# Refining a nanobody against a Nocardia PIN domain-containing protein

The target, a PIN domain-containing protein from Nocardia: MILYLDASAIVTETTGRPPARALSAYMKRNLSARLATSVIGFVESVRGCADYGDYPGLMRDLDNRYAKIPVTDRICDLATYLPRRMKSADAIHLASAMQLERELLALVTYDDQMADVAHQLGLPVAMPGKE

The starting nanobody, numbered sequentially rather than by an antibody scheme: QVQLQESGGGLVQPGGSLRLSCAASGSIVRFDDMGWYRQAPGKQRELVAAILRSGDAFYADSVKGRFTISRDNAKNTVYLQMNSLKPEDTAVYYCTAFRVFTGSEYWGQGTQVTVSS

Folding the sequences together gives this model.
């Protein structure tokens, strides 16, 4: 089983900002799950975390913890078919997570628009700490 | 080592139908999605349809409601049912298969579809 985290989830866990406590508890309940994100999620997370502090070695730490899904022509093509209200980066995340299918335990995100589209597509979504 | 072989192309009148098939052989690789691209002379290739292992399918706007993609996972085969064909559907259709974690894309040699009076 795989947990796919987008940058909003990775930044939350890394920085410890709310709702990080609920997210950490959720991830501990699912320790057997493999973690994955898109290559773009690595870039977004490193850049996003820099707004909140100094995180030396973060790229290496993410590379050790997360399976990295490349952004290929196929992923980009599929992303263009997703609802146009989505930002391009969000569409790439969603197109990547969709490929995981039965292996996907949840798409973990705090972006309401991404979560809404994922629900419409029938993907399991987790937003730990959002009641 | 993976080979994709298309069949079912040909010449058809406007309004007609064709069914394309594509079988993967040498399959030591499981595919996350399979699909069809097309390319007309002088145009960029276009993803026409893709289908996940679950059967969830995606279509280009230009073919929605007219084309149906399906897949037989046991046979490692993908199909494209093309109805209400138009001259603008004339192209070489390529079967493709994809693996998400490696980013690997596999391509057939293509089959010609010609829609003409």
């Amino acid at each position: 089983m795989i947990l796919y985290l987008d940058a909003s989830a990775i930044v939350t866990e890394t920085t410890g900002r709310p709702p990080a406590r609920a997210l950490s508890a959720y991830m501990k309940r699912n320790l057997s799950a493999r973690l994955a994100t898109s290559v773009i999620g690595f870039v977004e997370s490193v850049r996003g975390c820099a707004d909140y502090g100094d995180y030396p070695g973060l790229m290496r730490d993410l590379d050790n913890r997360y399976a990295k899904i490349p952004v290929t022509d196929r992923i980009c093509d599929l992303a263009t078919y997703l609802p146009r209200r989505m930002k391009s980066a969000d569409a790439i995340h969603l197109a990547s997570a969709m490929q995981l299918e039965r292996e996907l335990l949840a798409l973990v995100t705090y972006d309401d628009q991404m979560a809404d589209v994922a629900h419409q597509l029938g993907l399991p979504v987790a937003m730990p700490g959002k009641e | 080592q993976v080979q994709l072989q298309e069949s079912g192309g040909g010449l058809v009148q406007p309004g007609g139908s064709l069914r394309l098939s594509c079988a993967a052989s040498g399959s030591i690789v499981r595919f996350d999605d399979m699909g069809w691209y097309r390319q007309a002379p002088g145009k960029q290739r276009e993803l026409v349809a893709a289908i996940l292992r679950s059967g969830d399918a995606f279509y280009a706007d230009s073919v929605k409601g007219r084309f149906t993609i399906s897949r037989d996972n046991a046979k490692n085969t993908v199909y494209l049912q093309m109805n209400s064909l138009k001259p603008e559907d004339t192209a070489v259709y390529y079967c493709t298969a994809f693996r998400v974690f490696t980013g690997s894309e596999y391509w057939g040699q293509g089959t010609q579809v010609t829609v003409s009076s």

All structures and outcomes here are computed predictions, untested by experiment.

## Trial 1

Problem: Is tyrosine in place of the binder's Phe101, in CDR3, a gain or a loss for predicted binding?

Solution: Seemingly a large loss. Phe101 sits in a nonpolar patch formed by target Ile2, Ala36, Ala67, Ile69 and Leu100, whereas the variant has no reliable pose. The patch probably cannot accommodate the added hydroxyl. The starting design remains the parent, the design on which the next replacement is made.

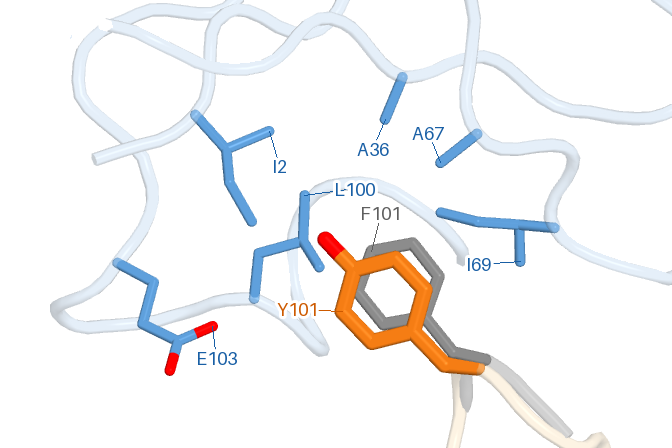
Tyrosine (orange) in place of Phe101 (gray), with target residues in blue, including Ile2, Ala36, Ala67, Ile69 and Leu100. Only one of the repeated predictions is pictured each time, with dashes for its possible hydrogen bonds; the text follows the consensus of the predictions, so the two can differ.

## Trial 2

Problem: With threonine in place of Asp33 (CDR1) and glycine in place of Ser54 (CDR2), is the binder predicted to be at least as good as the parent?

Solution: No, it falls far short. In the parent, Asp33 forms a salt bridge with target Arg74 and a hydrogen bond to target Gln99, while Ser54 hydrogen-bonds to target Glu101. The variant cannot be placed with confidence. Losing these polar links is a plausible cause, but neither replacement can be singled out.

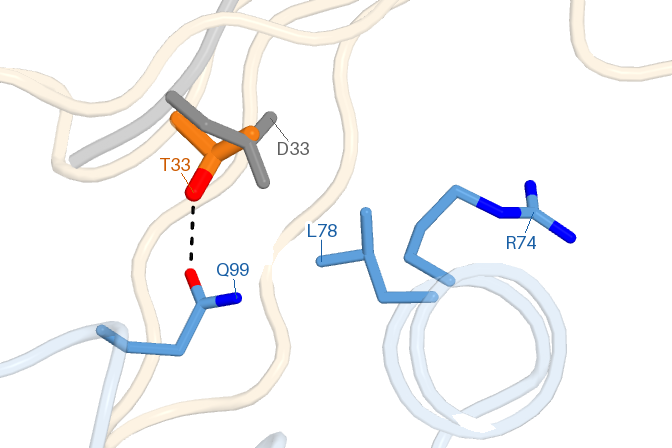
Threonine in place of Asp33, with target Arg74, Leu78 and Gln99.

## Trial 3

Problem: Is a binder with valine in place of Tyr59 (CDR2) and tyrosine in place of Phe101 expected to have enhanced, reduced or unchanged affinity?

Solution: Greatly reduced, by prediction. No dependable complex emerges. Binder Tyr59 has no consistent target contact, and tyrosine at 101 is damaging by itself, so this says little about the valine.

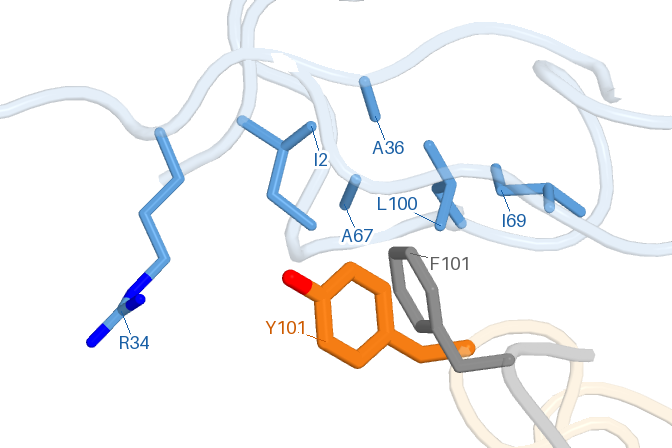
Tyrosine in place of Phe101, with target Ile2, Arg34, Ala36, Ala67, Ile69 and Leu100.

## Trial 4

Problem: Would you call tyrosine in place of the binder's Phe98, in CDR3, a gain or a loss?

Solution: A predicted gain. The ring still lies against target Thr72, Arg74, Ile75 and Gln99, and now also hydrogen-bonds to Thr72. Unlike at position 101, the hydroxyl finds a polar partner, which likely explains the benefit. This variant becomes the parent.

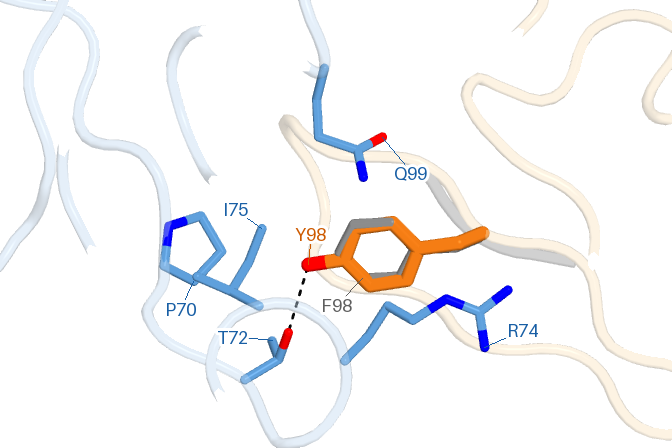
Tyrosine in place of Phe98, with target Pro70, Thr72, Arg74, Ile75 and Gln99.

## Trial 5

Problem: The new parent sets the bar. Does asparagine in place of its Leu52, in CDR2, clear it?

Solution: No, it is predicted to fall far below. Leu52 rests against target Glu101, and with asparagine the binding pose becomes uncertain. A polar amide may be a poor substitute for leucine's nonpolar packing surface.

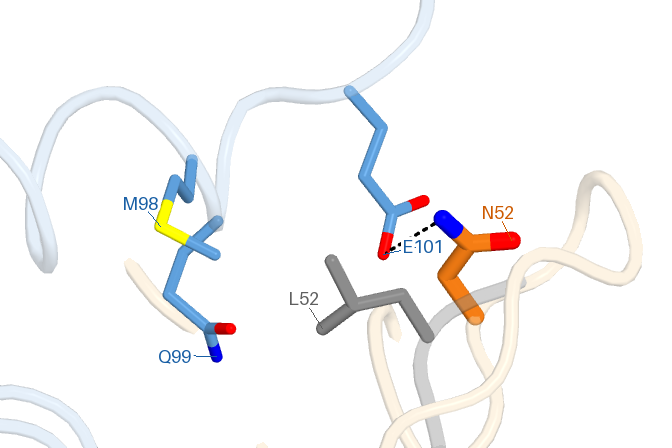
Asparagine in place of Leu52, with target Met98, Gln99 and Glu101.

## Trial 6

Problem: Is threonine in place of the binder's Gly103, in CDR3, affinity-enhancing, affinity-reducing or neutral?

Solution: Strongly affinity-reducing, as modelled. Gly103 only grazes target Pro70 and Thr72, yet the variant finds no convincing fit. There may be no room for a side chain, or the loop may need glycine's backbone freedom.

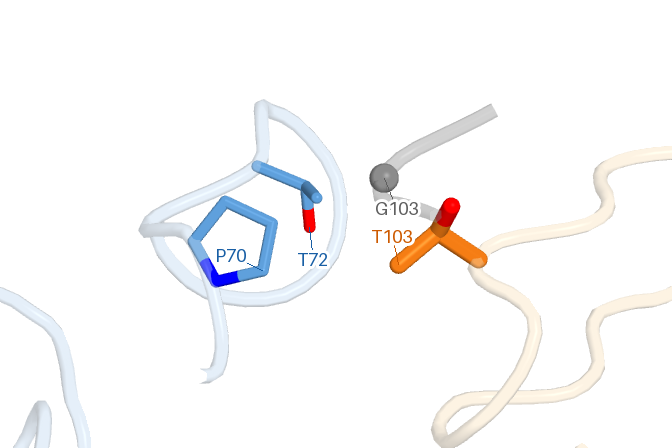
Threonine in place of Gly103, with target Pro70 and Thr72.

## Trial 7

Problem: Does the binder gain or lose with lysine in place of Asp56 (CDR2) and leucine in place of Val100 (CDR3)?

Solution: It gains, according to the prediction. Asp56 holds a negative charge near target Glu101, whereas lysine removes that pairing and just brushes target Leu121. The longer leucine keeps valine's contacts with target Ile69 and Gln99 and also reaches the target's own Leu100. The backbone of binder Arg53 regains a hydrogen bond to target Glu101. Less repulsion, fuller packing or both could be responsible, and both replacements are carried forward.

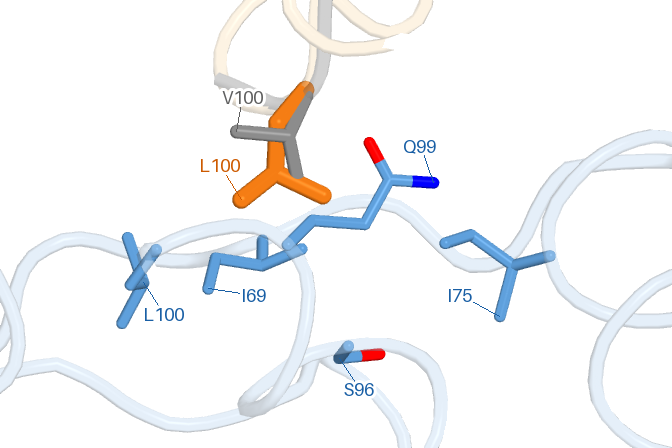
Leucine in place of Val100, with target Ile69, Ile75, Ser96, Gln99 and Leu100.

## Trial 8

Problem: Does a binder with asparagine in place of Asp32, in CDR1, at least match the parent?

Solution: Yes, and it is predicted to surpass it by far. Aspartate hardly meets target Gln99, while asparagine packs against it and hydrogen-bonds to its backbone. The amide can donate a hydrogen bond where a carboxylate cannot, which probably matters here. Binder Leu47 also gains contact with target Arg74, and binder Arg53 a salt bridge with target Glu103. This is the new parent.

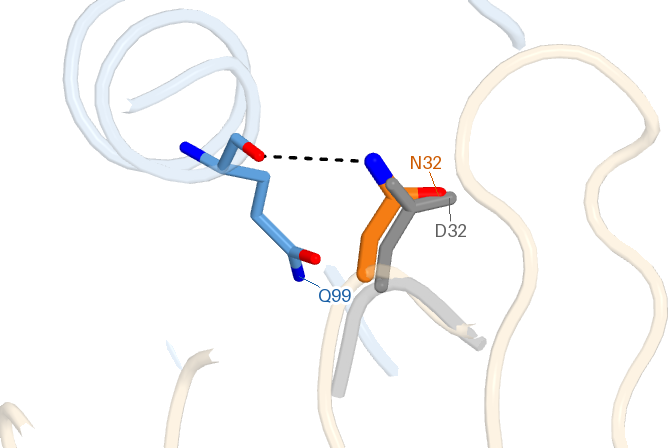
Asparagine in place of Asp32, with target Gln99.

## Trial 9

Problem: How would you classify aspartate in place of the binder's Ser54: affinity-enhancing, affinity-reducing or neutral?

Solution: Affinity-reducing, by prediction. The backbone hydrogen bond to target Glu101 survives, but serine's side-chain bond gives way to a negative charge pressed against that glutamate, suggesting repulsion. Binder Arg53 adds contacts with target Gln99 and Glu101, while binder Leu47 loses touch with target Arg74. Serine stays.

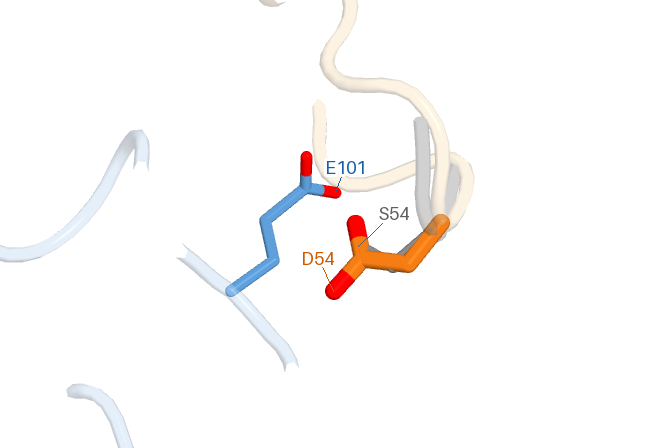
Aspartate in place of Ser54, with target Glu101.

## Trial 10

Problem: In your view, is threonine in place of the binder's Leu52 a gain or a loss?

Solution: Seemingly a loss in modelled binding. In this parent, leucine lies against target Gln99 and Glu101. Threonine adds a hydrogen bond to Glu101 but no longer packs against Gln99. The salt bridge from binder Arg53 to target Glu101 disappears, as does binder Leu47's contact with target Arg74. As with asparagine, polarity appears not to make up for leucine's packing.

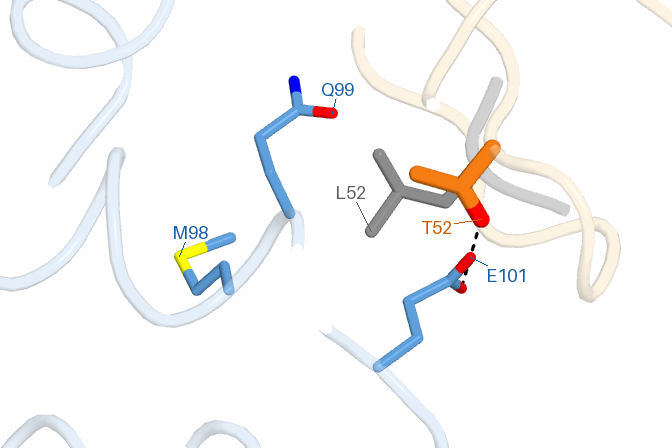
Threonine in place of Leu52, with target Met98, Gln99 and Glu101.

## Trial 11

Problem: With isoleucine in place of Gly35 (CDR1) and glutamine in place of Tyr98, does the binder meet the parent's standard?

Solution: No, the prediction puts it far behind, without a trustworthy pose. Glutamine removes the ring that lies on target Thr72, Arg74, Ile75 and Gln99, along with the hydroxyl bonded to Thr72. Isoleucine adds bulk where glycine skims target Arg74. Either could be responsible.

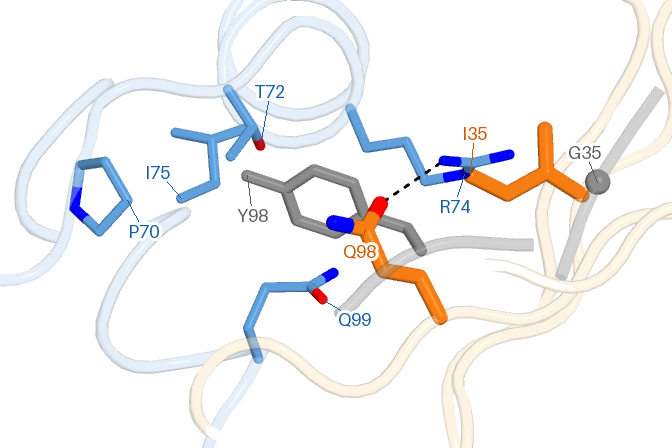
Glutamine in place of Tyr98 and isoleucine in place of Gly35, with target Pro70, Thr72, Arg74, Ile75 and Gln99.

## Trial 12

Problem: Do glutamate in place of Asp33 and tyrosine in place of Phe101 together enhance, reduce or preserve the binder's affinity?

Solution: They sharply reduce predicted affinity, leaving the pose unresolved. Glutamate keeps the charge, though its extra length might disturb the links to target Arg74 and Gln99. Since tyrosine at 101 suffices for a large loss, glutamate's own effect is unknown.

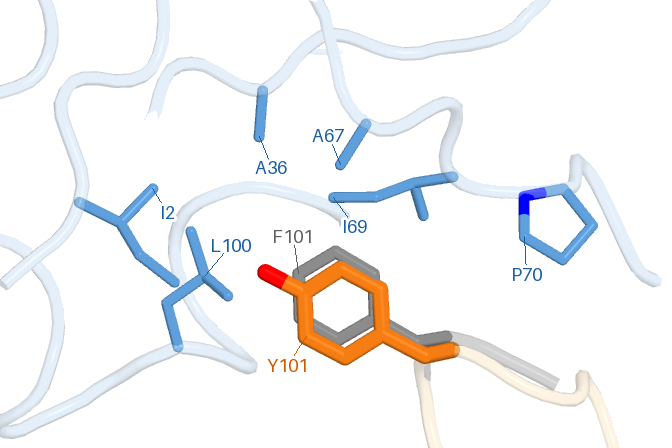
Tyrosine in place of Phe101, with target Ile2, Ala36, Ala67, Ile69, Pro70 and Leu100.

## Trial 13

Problem: Is leucine in place of the binder's Gly103 a gain or a loss?

Solution: A large predicted loss. Glycine's light touch on target Pro70 and Thr72 again gives way to an uncertain pose. Polar threonine and nonpolar leucine both fare badly, which points to space or backbone shape more than polarity.

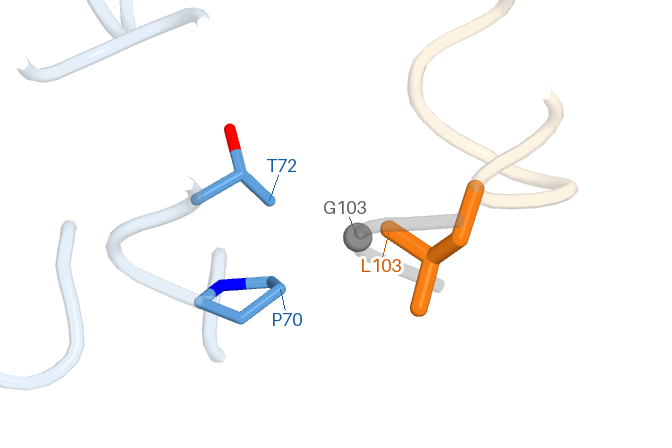
Leucine in place of Gly103, with target Pro70 and Thr72.

## Trial 14

Problem: Is a binder with isoleucine in place of Tyr59 at least as good as the parent?

Solution: Yes, it roughly matches it in the prediction. Either side chain makes only glancing contact with target Tyr81, which may explain the tolerance. Binder Leu47 loses its contact with target Arg74 at no evident cost. The parent is kept.

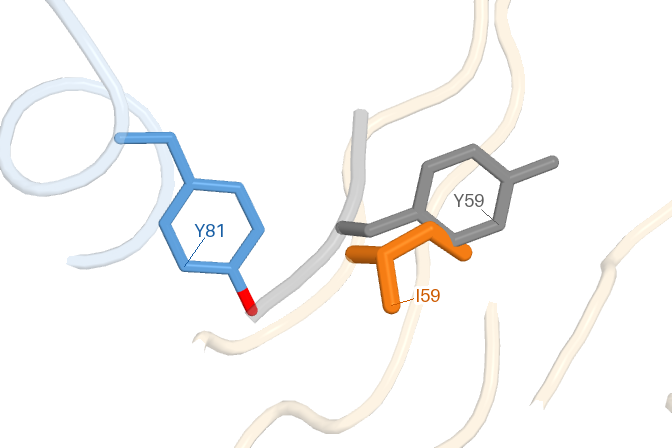
Isoleucine in place of Tyr59, with target Tyr81.

## Trial 15

Problem: In the binder's CDR1, are glycine in place of Asn32 and tyrosine in place of Gly35 jointly affinity-enhancing, affinity-reducing or neutral?

Solution: Strongly affinity-reducing, as computed, with no reliable placement on the target. Glycine removes the amide bonded to the backbone of target Gln99, and tyrosine may crowd target Arg74. The two effects cannot be separated.

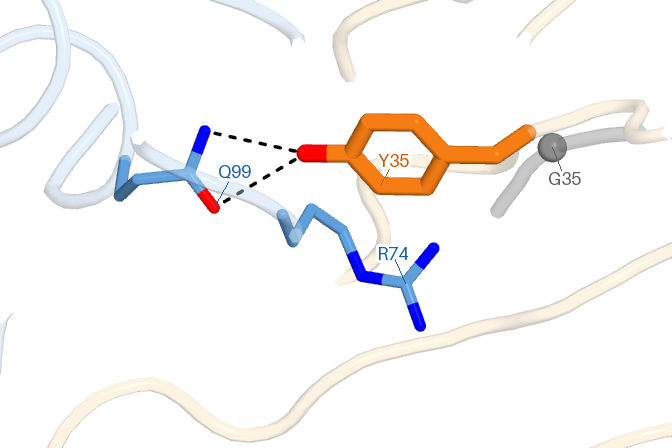
Tyrosine in place of Gly35, with target Arg74 and Gln99.

## What this target wants from a binder

The best design comes from trial 8, with asparagine in place of Asp32, lysine in place of Asp56, tyrosine in place of Phe98 and leucine in place of Val100. It is predicted to be far better than the start, with a confidently modelled interface.

Final sequence: QVQLQESGGGLVQPGGSLRLSCAASGSIVRFNDMGWYRQAPGKQRELVAAILRSGKAFYADSVKGRFTISRDNAKNTVYLQMNSLKPEDTAVYYCTAYRLFTGSEYWGQGTQVTVSS

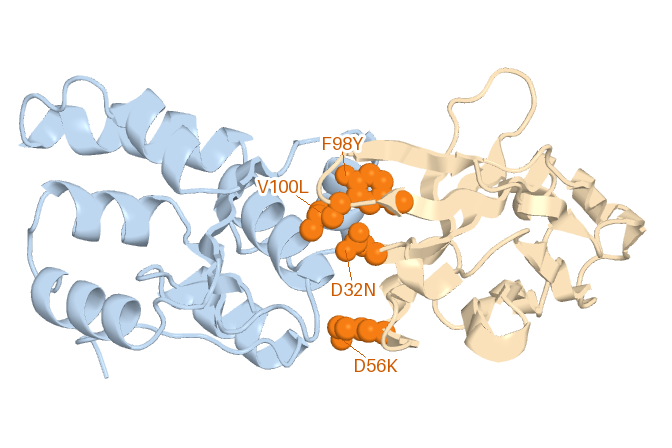
The final complex, with the target pale blue, the binder pale orange and side chains that differ from the start as orange spheres.

In the binder's CDR3, the predictions favor phenylalanine at 101 for the target's nonpolar patch, an aliphatic side chain at 100, and tyrosine at 98 to reach target Thr72. In CDR1, they favor asparagine at 32 for target Gln99 and keeping Asp33 opposite target Arg74. Around target Glu101 and Glu103, the favored CDR2 offers nonpolar Leu52, positive Arg53 and hydrogen-bonding Ser54.

Untested binder positions also carry the modelled interface. Leu47 and Phe58 cover target Leu78 and Tyr81, while Tyr37, Arg45, Asp61 and Thr96 make polar links to target Asp77, Asp73, Arg84 and Arg74, respectively.

The predictions argue against a hydroxyl at binder position 101, small polar residues at 52, replacing Gly103, and negative charge at 54. Negative charge at 56 and bulk at 35 also look unfavorable, though that evidence comes only from paired replacements.